Substitutions in a nanobody against an archaeal CRM domain-containing protein

The target is a CRM domain-containing protein from Archaea, possibly just one domain of it: MVEHSLHIQLGKNGVTDNFIETLKLHFKNHGVVRISVLKSATRDKTELKKWCERILSGLGKNYTIKTIGYTVIVKKWRKDVRK

The starting nanobody, numbered sequentially rather than by an antibody scheme, is: EVQLVESGGGVVQPGGSLRLSCAASGFTFSIGSMYWYRQAAGIERELIASISSDGSTDYVKSVKGRFTISRDNSENTMYLQMNSLRAEDTGLYYCAKDQMVGIDPRENIYTLELYWGQGTLVTVSS

The two are predicted to dock like this:
């Protein structure tokens, strides 16, 4: 079975409550979301890390994140995979 | 190529109604989900409603109960019925569709991209 990822962008408004709500809605139909962090949003790795923490806090313990450069890959699991 | 054309925007008084349409054309209309986004001045586009290929719908809190998304696959058209409009609903409304563009051979995962229309303007003012 082949999984689908949806590619979206994160712009200068950053990780807002609306962005978290957008992710929740997209995760109803997708198991993986790839987020391209635009240059206009940030090129500060410390800020990127804080944004990733905010995303995980907003989504829950059944989600994981990894980053490749300024691409943030968020995956939904069927059960909690983080403490 | 997927093309999306929104229509039905206009000027309306608070409490009024509008119905937006999104005419779609291309190879794979019936596959994937469709969305309405809106963009107020000074804000990036924000998702407000989604409809999956099986007809399941979802809404953000700010529009739930006032807006209804629907689709007519025989006409390749998606709709947004907007009732009880408020000044805060003013903005440029975009339809969007996810479309498969390739497969990531490293993860054996299909990649979906969002395709966008040009937008239709809704102004709610007295």
């Amino acid at each position: 079975m082949v999984e689908h990822s949806l590619h979206i962008q994160l712009g200068k408004n950053g990780v807002t409550d609306n962005f978290i709500e957008t992710l929740k809605l997209h995760f109803k139909n997708h198991g993986v979301v790839r987020i391209s962090v635009l240059k206009s949003a940030t090129r500060d790795k410390t800020e990127l890390k804080k944004w990733c923490e905010r995303i995980l806090s907003g989504l829950g313990k059944n989600y994981t994140i990894k980053t490749i450069g300024y691409t943030v890959i968020v995956k939904k699991w069927r059960k909690d995979v983080r403490k | 190529e997927v093309q999306l054309v929104e229509s039905g925007g206009g000027v309306v008084q608070p409490g009024g109604s509008l119905r937006l349409s999104c005419a779609a054309s291309g190879f794979t209309f019936s596959i994937g989900s469709m969305y309405w986004y809106r963009q107020a001045a000074g804000i990036e586009r924000e998702l407000i409603a989604s409809i999956s290929s099986d007809g399941s719908t979802d809404y953000v809190k700010s529009v739930k109960g006032r807006f209804t998304i629907s689709r007519d696959n025989s006409e390749n058209t998606m709709y947004l019925q907007m009732n009880s409009l408020r000044a805060e609903d003013t903005g440029l409304y975009y339809c969007a569709k996810d479309q498969m563009v390739g497969i990531d051979p490293r993860e054996n995962i299909y990649t979906l991209e969002l395709y966008w229309g040009q937008g239709t303007l809704v102004t709610v003012s007295s």

All structures and binding effects here are computed predictions, not measurements.

Does predicted binding go up, go down or stay flat after S33L+R106K+N108Y+I109R? Up, and this variant becomes the working design. In the binder's CDR1, S33 only grazes target N29, whereas leucine rests against target N29 and H30. In CDR3, R109 keeps the isoleucine's contacts with target E3, H4 and S5 and adds a salt bridge to E3, despite lying near the target's positive K75. Binder position 106 makes no lasting contact, and 108 still just brushes the target. The added packing and charge pairing may both help, but neither is tested alone.

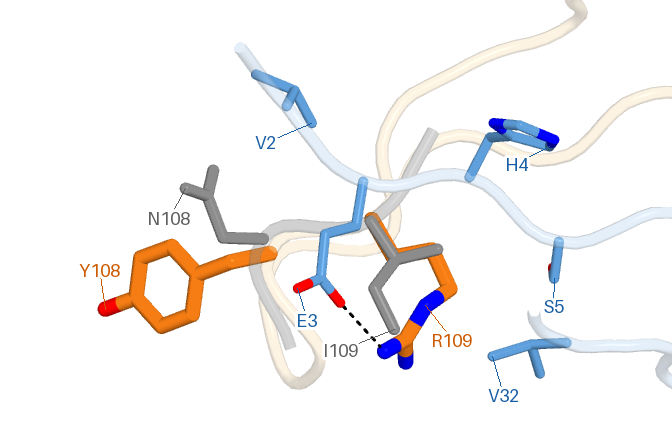
I109R and N108Y, with old side chains in gray, new ones in orange, and target V2, E3, H4, S5 and V32 in blue. Throughout, dashed lines are the polar contacts of just the one model drawn; a bond that most other predictions lack is treated as absent in the text.

What does Y35F+Y59H+Y110R+L112I do to predicted affinity? It lowers it. In CDR1, F35 still meets target H26, while CDR2 position 59 loses a faint contact with target L25. CDR3 positions 110 and 112 keep their backbone hydrogen bonds to the target strand, but the packing shifts: 110 no longer lies against target E3, I112 reaches target H30, and binder L114 trades target L6 for H26. Backbone pairing alone seems insufficient to preserve the fit.

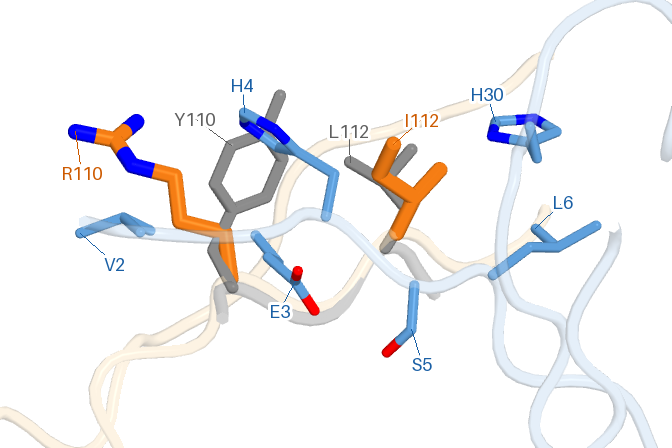
L112I and Y110R beside target V2 through L6 and H30.

Briefly, what does E107R mean for binding? No meaningful effect is predicted, so E107 stays. This CDR3 glutamate forms a salt bridge with target K66, and arginine finds no stable partner. The bridge appears dispensable, as charge pairs exposed to water often are.

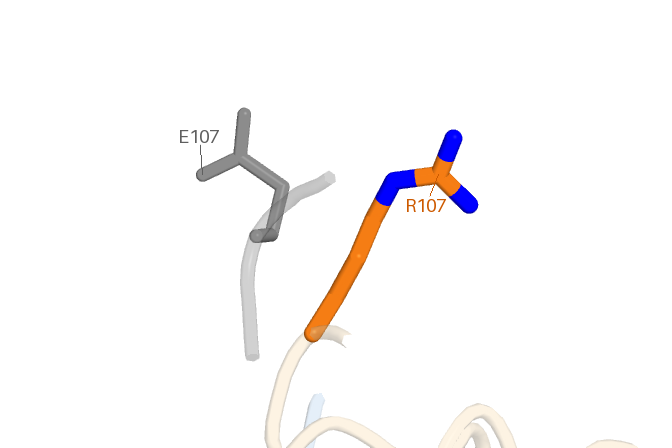
E107R, with the old binder laid onto the new pose and no target residue near enough to draw.

If R109I+E113M is made, does binding benefit or suffer? It is predicted to suffer badly, with no reliable bound arrangement. The pair removes two CDR3 charges: R109 pairs with target E3, while E113 hydrogen-bonds to target H7 and forms a salt bridge with target R34. Hydrophobic side chains cannot replace those interactions, though this trial cannot say which loss matters.

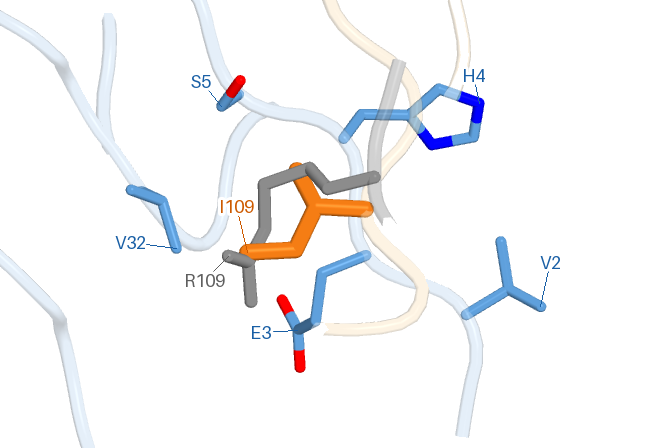
R109I beside target V2 through S5 and V32.

Which way does modelled affinity move with L33T? It stays about level, and the leucine is kept. Threonine gives up the packing against target N29 and H30 and only skims N29, so this CDR1 contact seems to contribute little.

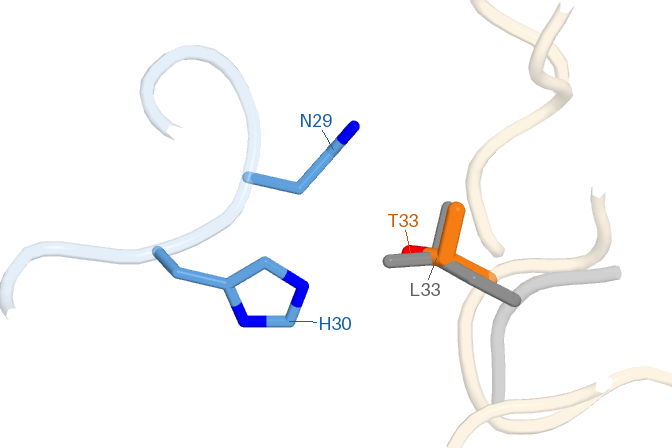
L33T beside target N29 and H30.

Up, down or flat: how does T111R affect predicted binding? Up, and R111 joins the working design. The CDR3 threonine lightly touches target S5, H7 and R34, whereas arginine brushes only S5, and binder Y110 loses its packing against target E3. These contacts do not explain the gain.

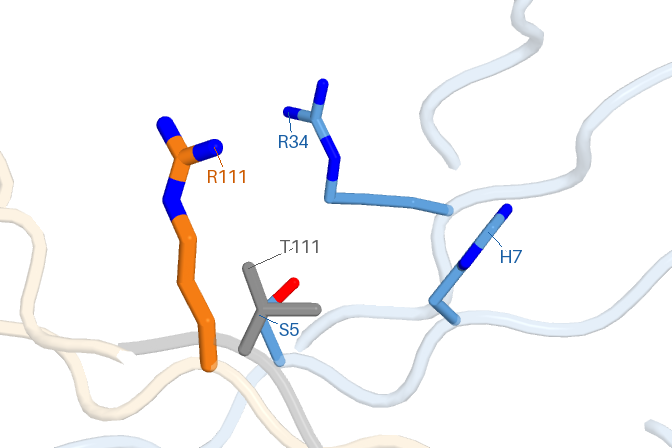
T111R beside target S5, H7 and R34.

Is computed binding up, down or flat after E113W+L114M? Far down, and the binder can no longer be placed with confidence. In the working design, E113 hydrogen-bonds to target H7 and L114 sits against target L6. Tryptophan replaces a carboxylate with a bulky ring, and methionine replaces a branched side chain with a flexible one. Either could upset this end of CDR3.

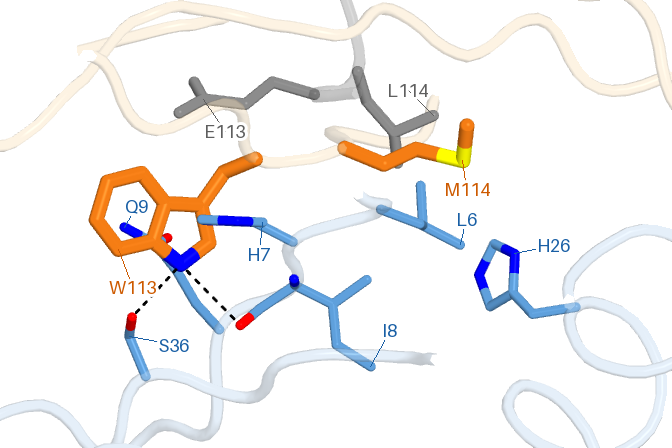
E113W and L114M beside target L6 through Q9, H26 and S36.

What does R109N+L112F+E113F+L114Y do to expected affinity? It lowers it sharply, leaving no dependable model of the complex. The side chains that bond to target E3 and H7 are gone, and both leucines that meet target L6 become aromatic. Three consecutive rings may crowd the target strand, but the four effects cannot be separated.

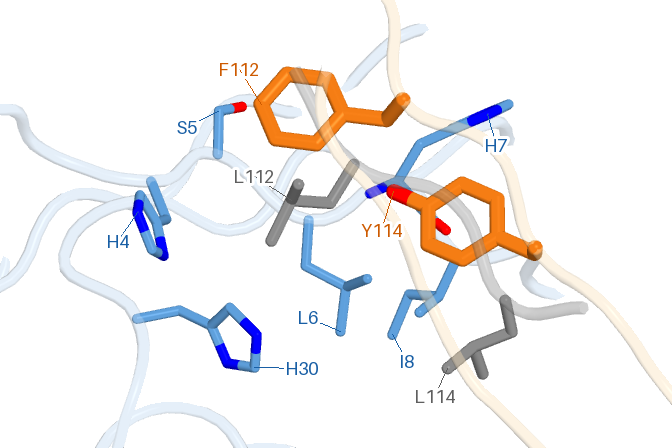
L112F and L114Y overlaid on the earlier pose, with target H4 through I8 and H30.

In short, how does D98L+L114I affect binding? It severely impairs it in the prediction, and no convincing complex emerges. Leucine cannot make the hydrogen bond from CDR3 residue D98 to target H30, and isoleucine shifts the branch point of the side chain facing target L6. The cause could be polarity, shape or both.

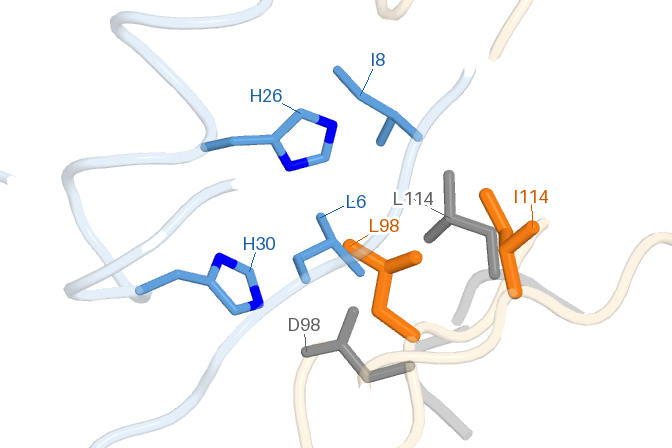
D98L and L114I overlaid on the earlier pose, with target L6, I8, H26 and H30.

If L114G is made, does predicted binding gain or lose? It loses heavily, and the binder's placement becomes uncertain. Here a single substitution is responsible. Glycine removes the hydrophobic side chain that meets target L6 and makes the backbone more flexible, which suggests that leucine helps seat CDR3 against the strand.

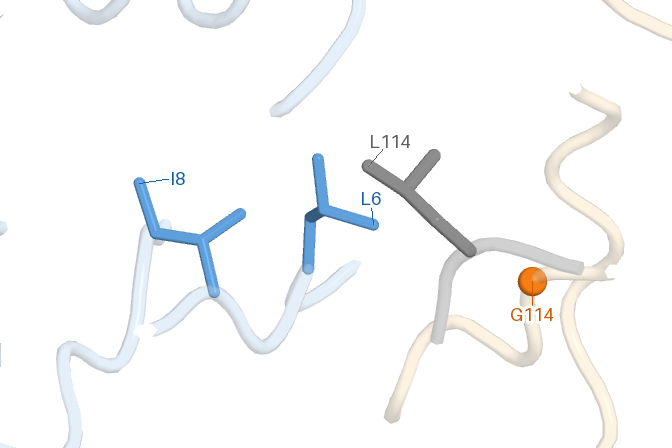
L114G overlaid on the earlier pose, with target L6 and I8.

In which direction does computed affinity move with Y59L+Y108W? Downward. In CDR2, leucine loses the tyrosine's slight contact with target L25. In CDR3, tryptophan still grazes target V2 and E3 but no longer M1, while binder L112 gains packing against target S5. Such marginal changes offer no clear reason for the decline.

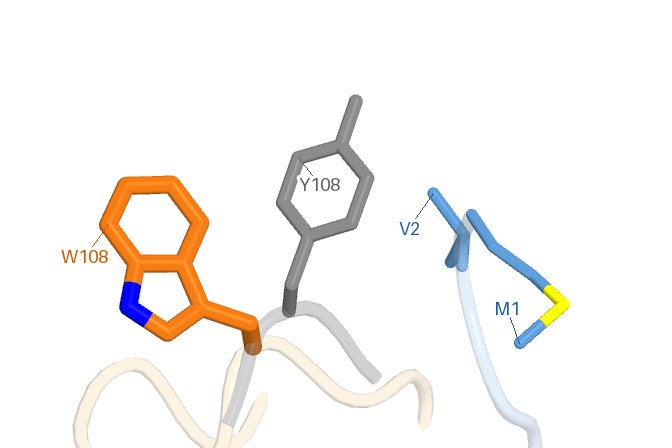
Y108W beside target M1 and V2.

Does the L33T+E113Q variant send predicted binding up, send it down or leave it flat? Far down, with no trustworthy bound structure. L33T, beside target N29, made little difference earlier, so suspicion falls on E113Q, opposite target H7. Glutamine is about the size of glutamate and can still hydrogen-bond, which suggests that the negative charge matters.

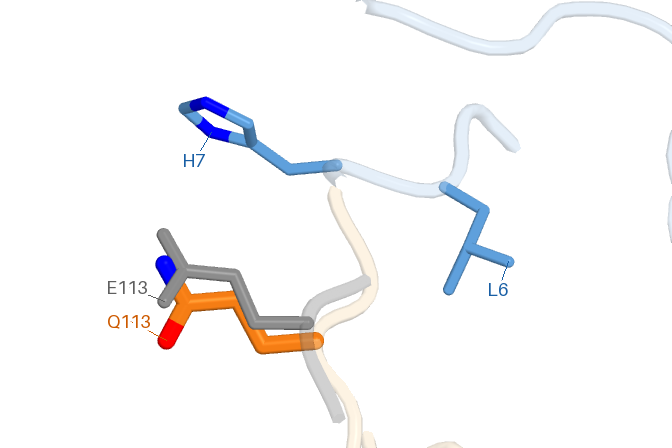
E113Q beside target L6 and H7.

Up, down or flat: where is modelled binding after L33A+R109I+L112Y+E113M? Far down, again without a reliable placement. The substitutions shorten the side chain touching target N29, remove the salt bridge to target E3, enlarge the residue against target H4 and L6, and take the carboxylate from target H7. The result fits a need for E113, but says little about the other three individually.

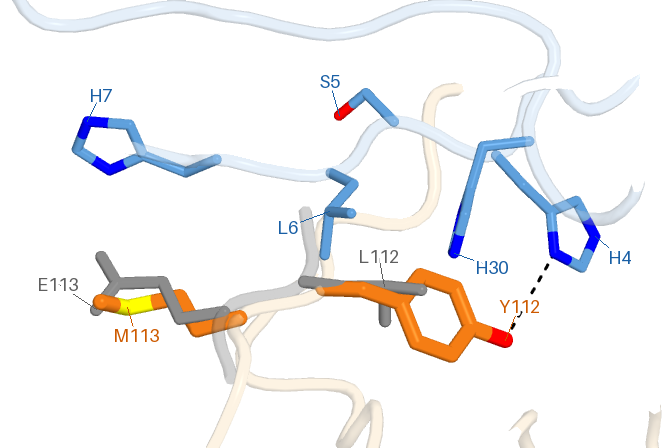
L112Y and E113M beside target H4 through H7 and H30.

What does Y110W+R111K+L112V+L114F do to predicted affinity? It lowers it greatly, leaving the new contacts unresolved. Lysine preserves the charge at 111, but the other substitutions resize the CDR3 side chains that cover target V2, H4 and L6. Staying within a chemical family apparently does not guarantee a fit on this strand.

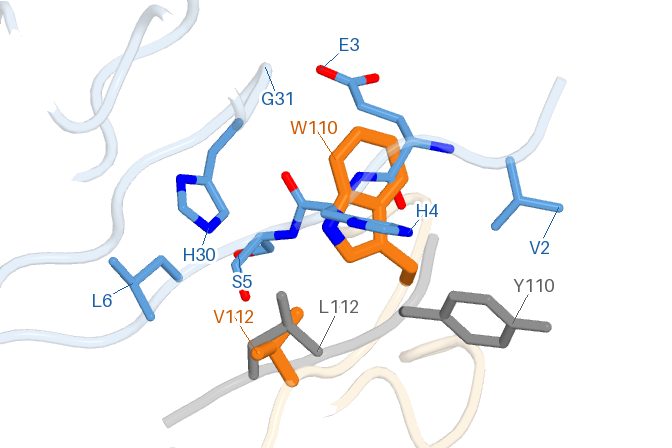
L112V and Y110W overlaid on the earlier pose, with target V2 through L6, H30 and G31.

Briefly, what becomes of binding with L33F+Y35K+Y59I+D98E? It is predicted to be much weaker, with no well-defined complex. Binder L33, Y35 and D98 meet target N29, H26 and H30 respectively, while Y59 skims target L25. Added bulk at 33, a charge replacing the ring at 35 or a longer acid at 98 could each disturb this patch at the end of the target helix.

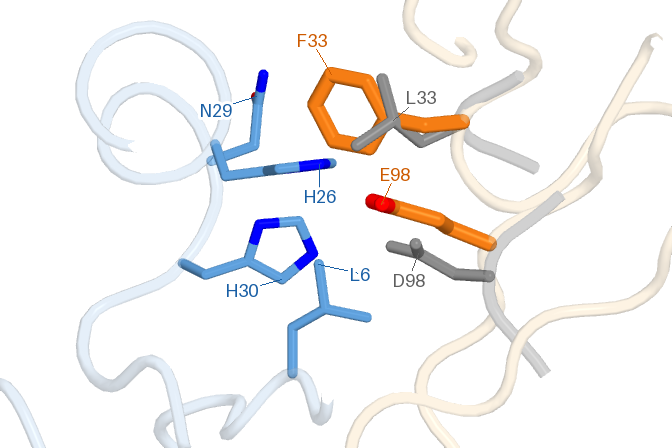
L33F and D98E overlaid on the earlier pose, with target L6, H26, N29 and H30.

If V101I+I103L+R109V+E113Q is made, does binding improve or suffer? It is expected to suffer greatly, and no credible bound arrangement remains. CDR3 residues V101 and I103 have no consistent target contact, while the other two substitutions remove the charges facing target E3 and H7. E113Q is again a plausible cause, though it is not isolated.

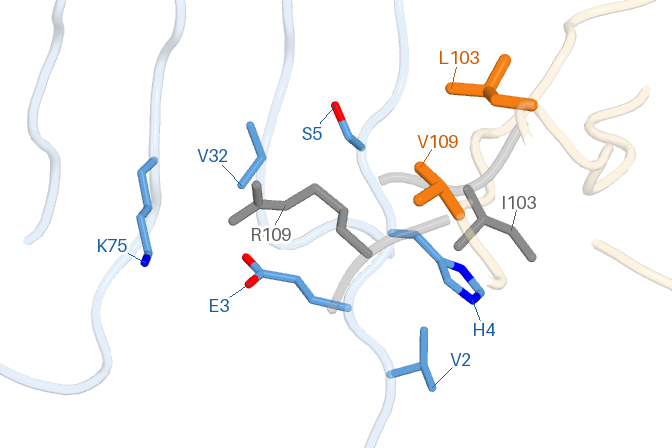
R109V and I103L overlaid on the earlier pose, with target V2 through S5, V32 and K75.

Which way does predicted affinity move with R109I+L112Y? Strongly upward, and both substitutions enter the working design. Y112 keeps the leucine's packing against target H4 and L6 and its backbone bonds to target S5 and H7, then adds a hydrogen bond to H4. I109 only brushes target E3 and S5, giving up the salt bridge but also removing a positive charge near target K75. Either substitution may drive the gain. Both also appear in the much poorer variant with L33A+E113M, which implicates that other pair, most likely E113M.

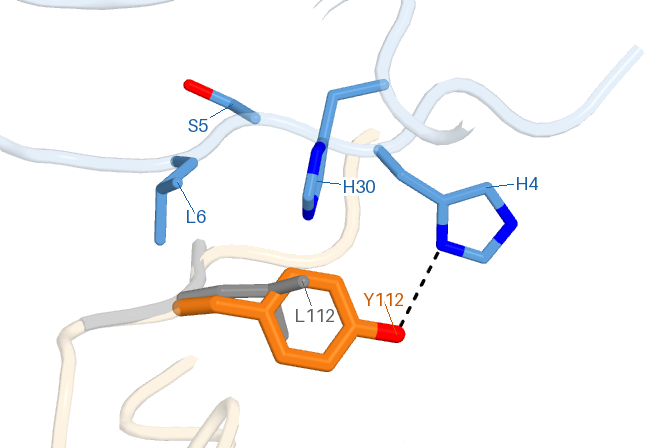
L112Y beside target H4, S5, L6 and H30.

This variant is the best of the series, with a confidently modelled interface and far better predicted binding than the start. It carries S33L+R106K+N108Y+T111R+L112Y, with position 109 back to isoleucine: EVQLVESGGGVVQPGGSLRLSCAASGFTFSIGLMYWYRQAAGIERELIASISSDGSTDYVKSVKGRFTISRDNSENTMYLQMNSLRAEDTGLYYCAKDQMVGIDPKEYIYRYELYWGQGTLVTVSS

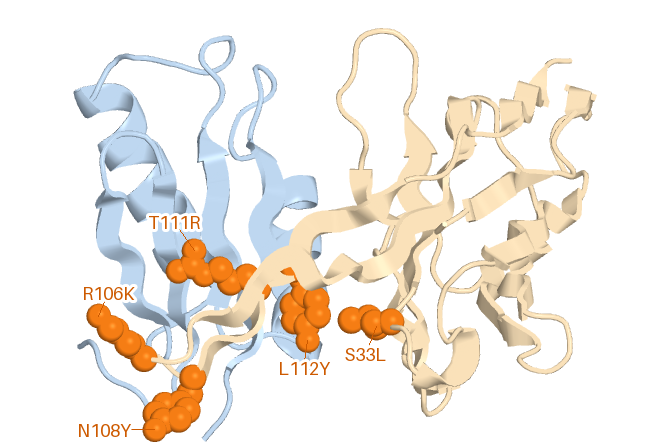
The final complex, with the target in pale blue, the binder in pale orange and side chains that differ from the start as orange spheres.

The predictions favor a CDR3 that pairs with the target strand from E3 to H7 through the backbones of binder residues 108, 110 and 112. The preferred side chains are tyrosine at 110 against target V2 and H4, tyrosine at 112 to both pack and hydrogen-bond with target H4, glutamate at 113 for target H7, and leucine at 114 for target L6. Of these, only L114 is tested alone, though every variant that replaces E113 fares far worse.

Around the target helix, the models place binder Y35 and Y37 on H26, the hydrophobic binder L47 on T22 and L25, and the acidic binder D58 and D98 on K28 and H30. Several of these binder positions are never varied, so their importance is uncertain. There is more latitude at binder positions 33 and 107, position 109 needs no salt bridge alongside Y112, and arginine is favored over threonine at 111. The predictions argue against removing the charge at 113, replacing the leucine at 114, or reshaping several strand-facing side chains at once.